The target was a helix-turn-helix domain-containing protein from Priestia, possibly a single domain of it: MFTKPRSKFGRFIDKNGYTQKEISDISKLGKNTVTRLCSDQHYRPRGDTLKKIIILLKKIDKSYKADDFFDI

The starting binder was a 118-residue nanobody: ELQLVESGGGLVQAGGSLTVSCAASGFTIRVATTGWSRQAPGKERELVAYITISGSTNYEDTVKGRFTISRDNAKNTLYLQMNSLKPEDTAMYYCARARDRSLTDFYWGQGTQVTVSG

Modelled complex:
Amino acid sequence: MFTKPRSKFGRFIDKNGYTQKEISDISKLGKNTVTRLCSDQHYRPRGDTLKKIIILLKKIDKSYKADDFFDI
Amino acid sequence: ELQLVESGGGLVQAGGSLTVSCAASGFTIRVATTGWSRQAPGKERELVAYITISGSTNYEDTVKGRFTISRDNAKNTLYLQMNSLKPEDTAMYYCARARDRSLTDFYWGQGTQVTVSG
Repeated sequence: MFTKPRSKFGRFIDKNGYTQKEISDISKLGKNTVTRLCSDQHYRPRGDTLKKIIILLKKIDKSYKADDFFDI
Repeated sequence: ELQLVESGGGLVQAGGSLTVSCAASGFTIRVATTGWSRQAPGKERELVAYITISGSTNYEDTVKGRFTISRDNAKNTLYLQMNSLKPEDTAMYYCARARDRSLTDFYWGQGTQVTVSG
């Protein structure tokens, strides 16, 4: 795969040195969900997925909010 | 905001031991690669130890077997236990958080001085 679209969240994860496996482990989100979060810039996480993202972001840096990365 | 605050430095005789601590705030210490760098006067800062998210540890050859990095997730605190200290270990010790995978760029604190007298 020569082109790999990255969402704002995906670019953030890459810049901060995380693998998608690490994100999956920390957040308790499934592998496919993390892949979608990192590659689909129009994905709008909801419900339990959004809750897990908020918890994840606070663990990485307390100042981050989900709307920094997603249109929600 | 992210903060790393070092403490526990001081004067110690060669062969002695000292533990330095780093209180982290603004992030959970377990979810970042963190470590310790040191800088002696007139020398470049060098990474001496780090601990990854998975808990793997790595040490610079000159401190291996003498220094132990650890973390207390409940206190959000990183430690460096330094044993068998030598005068050449004299430096300002900085707590560091990796900014990326390269381990060449870190966010770090103000430092705590460790002085080992002969």

The site combined the target's helical residues Lys15, Asn16, Glu22, Ile26 and Lys58 to Ile60 with its loop residues Gly17 to Thr19, Asp61 and Lys62. Numbering runs sequentially along each chain and follows no antibody scheme. All the complexes were modelled, and the binding outcomes are predictions drawn from them rather than measurements. Each mutant was built on, and compared with, the best design so far, the incumbent.

The first substitution was A32V in CDR1, where the alanine only grazed the target's Tyr18. It gave a predicted gain, and the mutant became the incumbent. Val32 made similarly slight contact with Tyr18, so the contacts did not explain the gain, though a branched side chain may have steadied the loop.

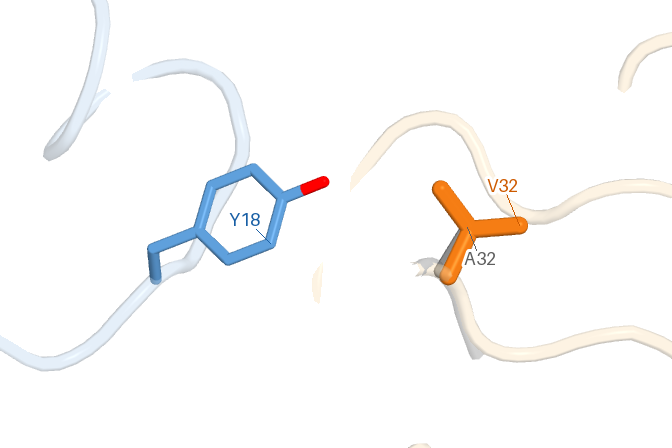
A32V beside target Tyr18, with the old side chain in gray, the new one in orange and the target in blue. Here and below, any dashes link polar atoms that lie close in one sampled model; the discussion ignores those that don't recur across predictions.

V31I and V32N came together. Binder Val31 lay against the target's Ile26, Lys59 and Ile60 and hydrogen-bonded through its backbone to Tyr18, which binder Val32 brushed. The modelled interface deteriorated sharply, and both valines stayed. The mutant could not be placed reliably on the target. Crowding at 31 or polarity at 32 could have been responsible, but the pair did not separate them.

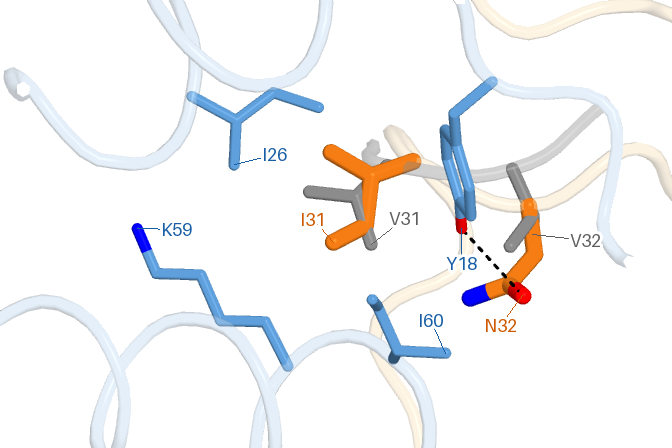
V31I and V32N with target Tyr18, Ile26, Lys59 and Ile60.

G26N added a side chain to a CDR1 glycine that shared a main-chain hydrogen bond with target Lys62. Predicted affinity increased, and the substitution was carried forward alongside Val32. Asn26 kept that bond and also rested against Lys62, which probably accounted for the gain.

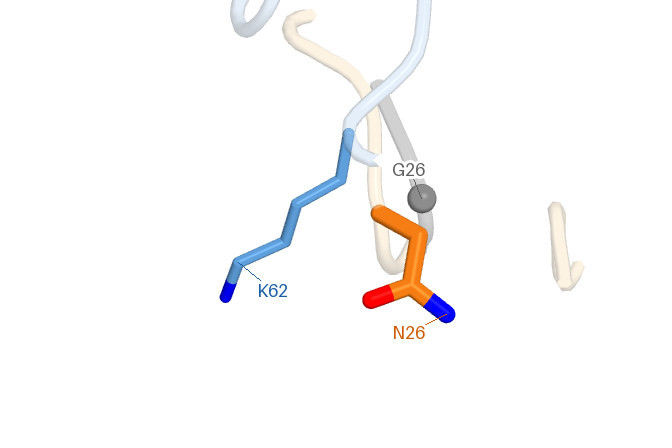
G26N with target Lys62.

N26R then replaced this asparagine, with its backbone bond and packing against target Lys62. The change was computed to be unfavorable, so Asn26 remained. Arg26 preserved the backbone bond and formed a salt bridge with target Asp61, but the packing against Lys62 disappeared, as did that of the binder's framework Leu2 against Asp61. The new charge pair apparently did not repay the lost packing.

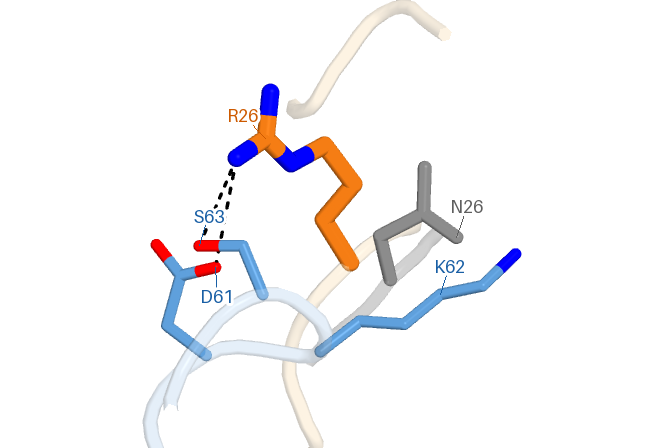
N26R with target Asp61, Lys62 and Ser63.

The next mutant combined T28L in CDR1 with R99Y in CDR3. Thr28 leaned on target Lys59 and shared a backbone hydrogen bond with it, while Arg99 just reached target Asn16. The result was a large predicted loss, and neither substitution was kept. No dependable binding arrangement emerged, leaving no contacts to show which change did the damage.

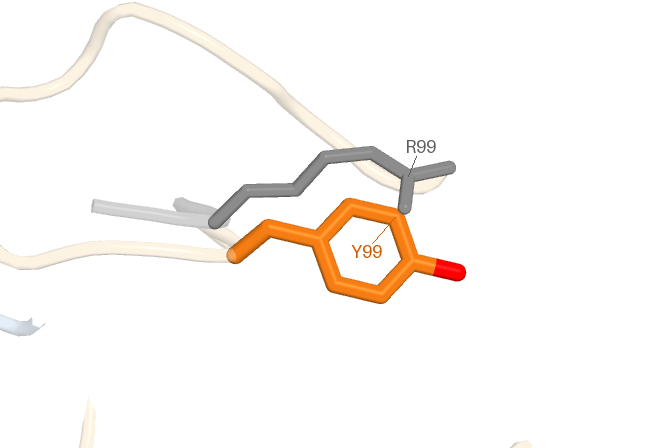
R99Y, with the mutant laid onto the earlier design's pose and no target residue close enough to draw.

N26D and F27R altered adjacent CDR1 residues: Asn26, which held target Lys62, and Phe27, which lightly touched target Lys59, Ile60 and Asp61. Together they were predicted to impair binding severely, and the incumbent stood. The nanobody's placement became uncertain. Asp26 might have been repelled by target Asp61, or the loop might have needed an aromatic ring at 27 for support, but neither substitution was tested alone.

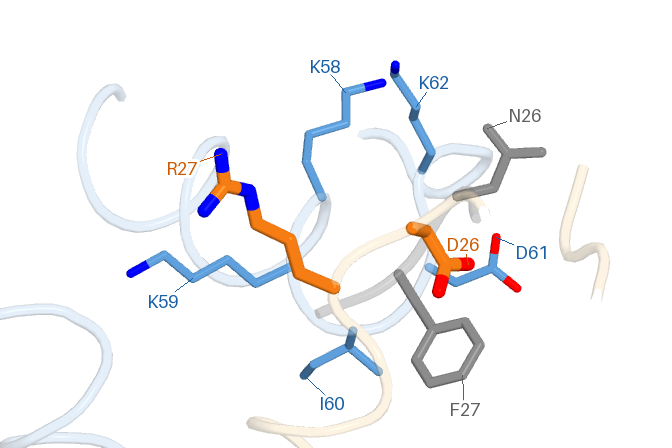
N26D and F27R laid onto the earlier design's pose, with target Lys58 through Lys62.

R101N shortened a CDR3 arginine that lay against target Gly17. Predicted affinity decreased steeply, and the arginine was retained. The mutant had no trustworthy pose from which to read contacts. Glycine leaves the backbone accessible, and a long arginine may have covered that surface in a way asparagine could not.

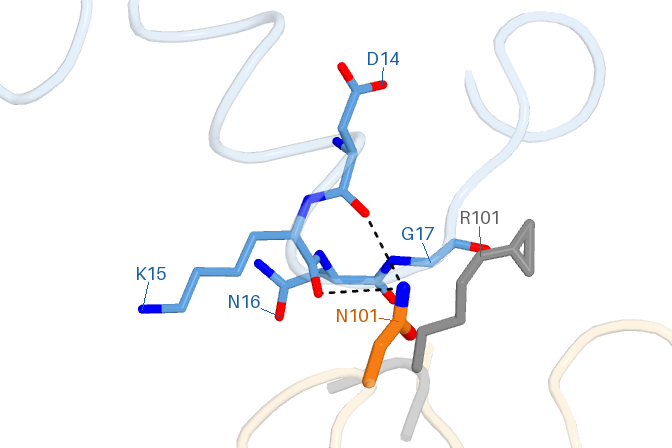
R101N with target Asp14, Lys15, Asn16 and Gly17.

In CDR2, I53T replaced an isoleucine packed against target Tyr18. The modelled interface deteriorated, so Ile53 stayed. Thr53 gave up the tyrosine and only skimmed target Glu22, suggesting that a smaller, more polar side chain was a poorer partner for the aromatic ring.

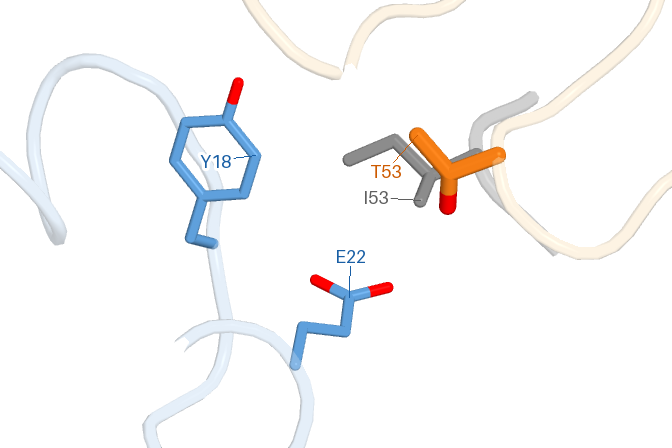
I53T with target Tyr18 and Glu22.

R97V exchanged the CDR3 arginine whose side chain hydrogen-bonded to the backbone of target Ile60. It was computed to be strongly unfavorable and was dropped. Val97 made no consistent contact with the target. Valine has neither the reach nor a side-chain hydrogen-bond donor, so the missing bond was the likely cause.

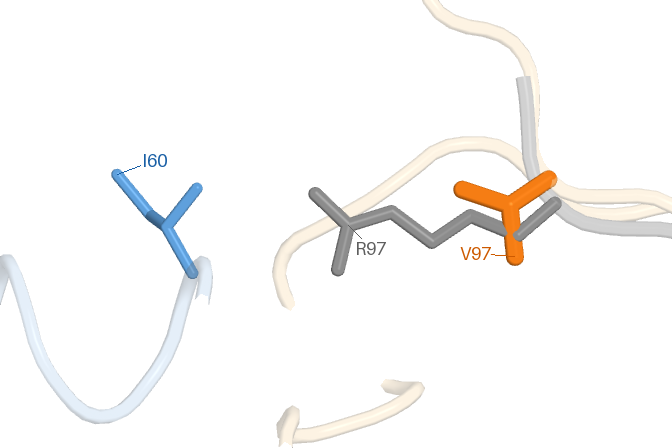
R97V with target Ile60.

V31F put an aromatic ring in place of the valine that nestled among target Ile26, Lys59 and Ile60, its backbone bonded to Tyr18. A large predicted loss followed, and Val31 was kept. The complex no longer settled into a credible arrangement. The space was probably too tight for phenylalanine, a reading also compatible with the earlier mutant containing V31I.

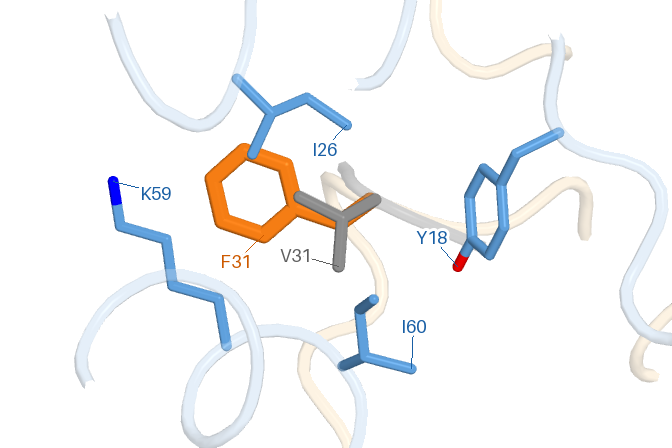
V31F with target Tyr18, Ile26, Lys59 and Ile60.

F27W and R30S were paired in CDR1. Phe27 had glancing contacts with target Lys59, Ile60 and Asp61, whereas Arg30 had no persistent partner on the target. The modelled interface improved, and this mutant became the incumbent. Trp27 brushed target Lys58, Lys59 and Ile60, and Ser30 remained unengaged, so their contacts offered little explanation. The larger ring may have supported the loop, or removing a positive charge may have helped near a lysine-rich surface, but neither substitution could be credited separately.

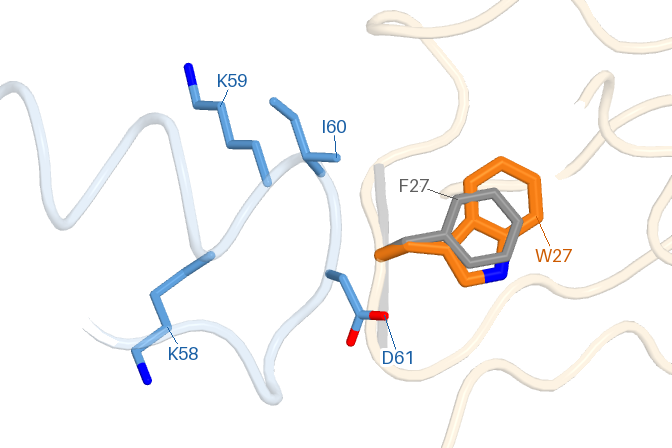
F27W with target Lys58, Lys59, Ile60 and Asp61.

T28Q was tried with D100E. Thr28 had its backbone bond and packing with target Lys59, and Asp100 in CDR3 sat at the fringe of target Lys15 and Asn16. This pair was predicted to impair binding and was set aside. Gln28 reproduced the threonine's contacts, while Glu100 kept only a faint touch on Lys15. That small difference did not establish which substitution was at fault.

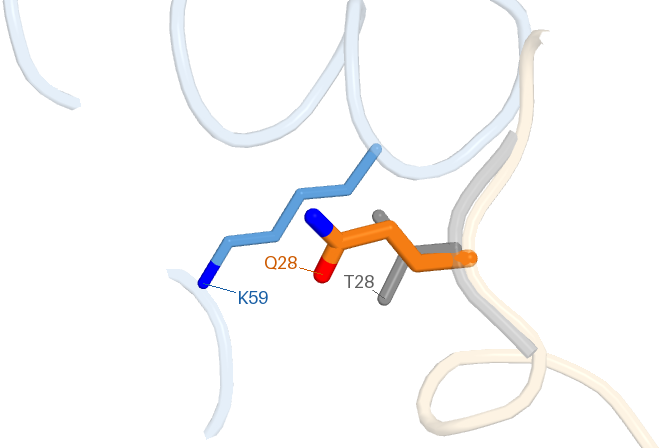
T28Q with target Lys59.

T28W changed the same threonine on its own, again beside target Lys59. Predicted affinity was essentially unchanged, and the incumbent kept Thr28. Trp28 maintained both the main-chain bond and the packing. The position seemed to have room for bulk without rewarding it, perhaps because the hydrogen bond needed no particular side chain.

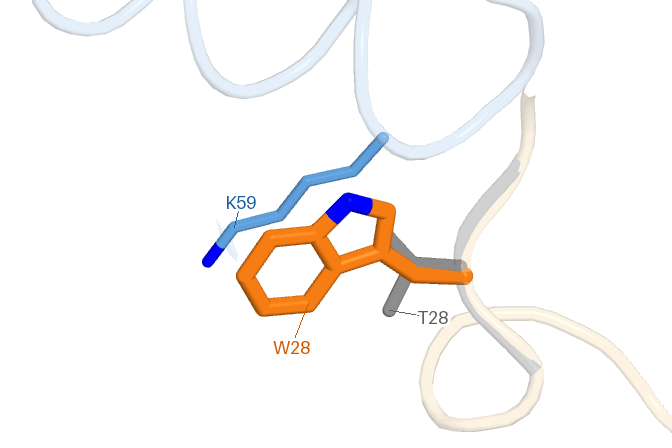
T28W with target Lys59.

R101T returned to binder Arg101, which in the current incumbent lay against target Gly17, hydrogen-bonded to its backbone and formed a salt bridge with target Glu22. The substitution brought a predicted loss and was not adopted. Thr101 still packed against Gly17 but made neither polar interaction. Taken with R101N, this suggested that arginine's length and charged tip both served this site.

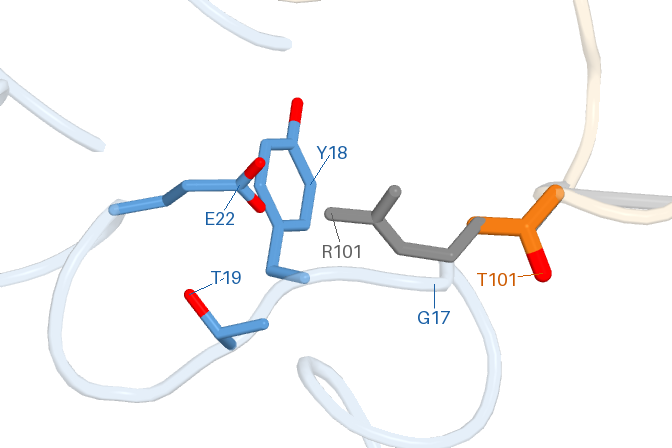
R101T with target Gly17, Tyr18, Thr19 and Glu22.

V32N and I53L changed the binder around target Tyr18, which Val32 grazed and Ile53 pressed against. The combination was computed to be highly unfavorable, leaving the incumbent in place. No reliable docked geometry was found. Both mutants containing Asn32 had now fared very badly, which cast suspicion on it, although each carried another substitution that could have contributed.

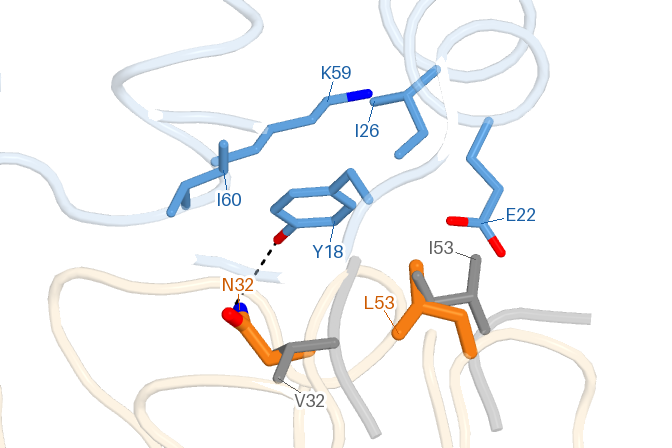
I53L and V32N with target Tyr18, Glu22, Ile26, Lys59 and Ile60.

I53T was tested again, now in the background containing Trp27 and Ser30, where Ile53 still rested on target Tyr18. Predicted affinity decreased, and the isoleucine was retained. As before, Thr53 lost the tyrosine and scarcely reached target Glu22, strengthening the inference that hydrophobic packing mattered here.

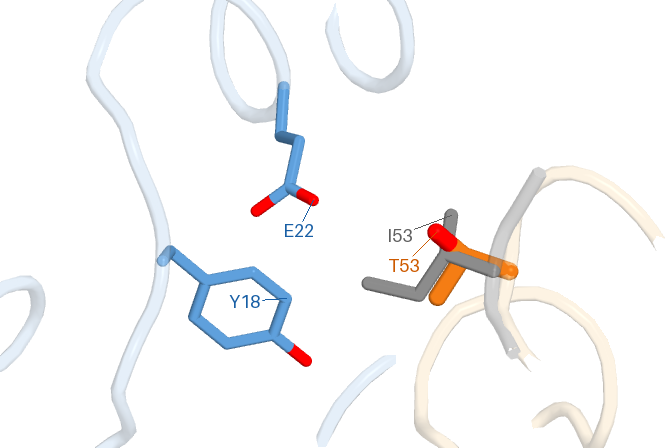
I53T with target Tyr18 and Glu22.

The best design overall carried G26N, F27W, R30S and A32V. It showed a large predicted gain over the start, with moderate confidence in its modelled interface.

Its sequence was: ELQLVESGGGLVQAGGSLTVSCAASNWTISVVTTGWSRQAPGKERELVAYITISGSTNYEDTVKGRFTISRDNAKNTLYLQMNSLKPEDTAMYYCARARDRSLTDFYWGQGTQVTVSG

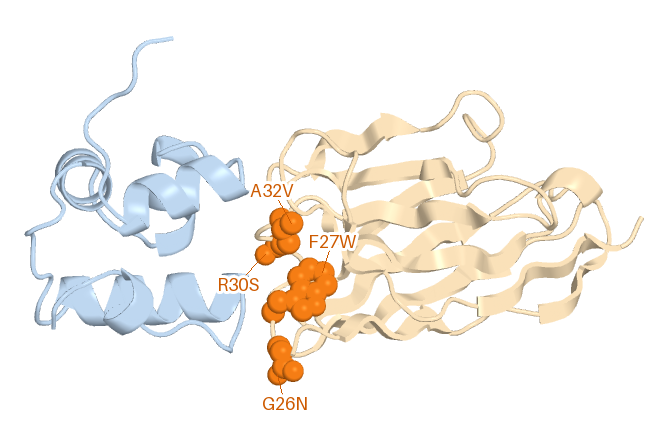
The whole final complex, with the target in pale blue, the binder in pale orange and the side chains that differ from the start as orange spheres.

The predictions favored a binder that laid CDR1 along the target's Lys59 to Lys62 stretch, held by backbone hydrogen bonds from binder positions 26 and 28. Asparagine suited 26, where it added packing against target Lys62 and left binder Leu2 on target Asp61, while 28 accepted threonine or tryptophan about equally. The hydrophobic part of the interface was best served by a compact valine at 31, against target Ile26, Lys59 and Ile60, and an isoleucine at 53 against target Tyr18. Valine was preferred to alanine at 32, and tryptophan at 27 was favored in company with serine at 30. In CDR3, the models called for arginine at 97 to reach the backbone of target Ile60, and at 101 to span target Gly17 and Glu22.

They argued against shortening either arginine, and against phenylalanine at 31, threonine at 53 or arginine at 26. Asparagine at 32 and the charged pair Asp26 and Arg27 also looked worth avoiding, as did Leu28 with Tyr99 and Gln28 with Glu100, though that evidence came only from combined substitutions.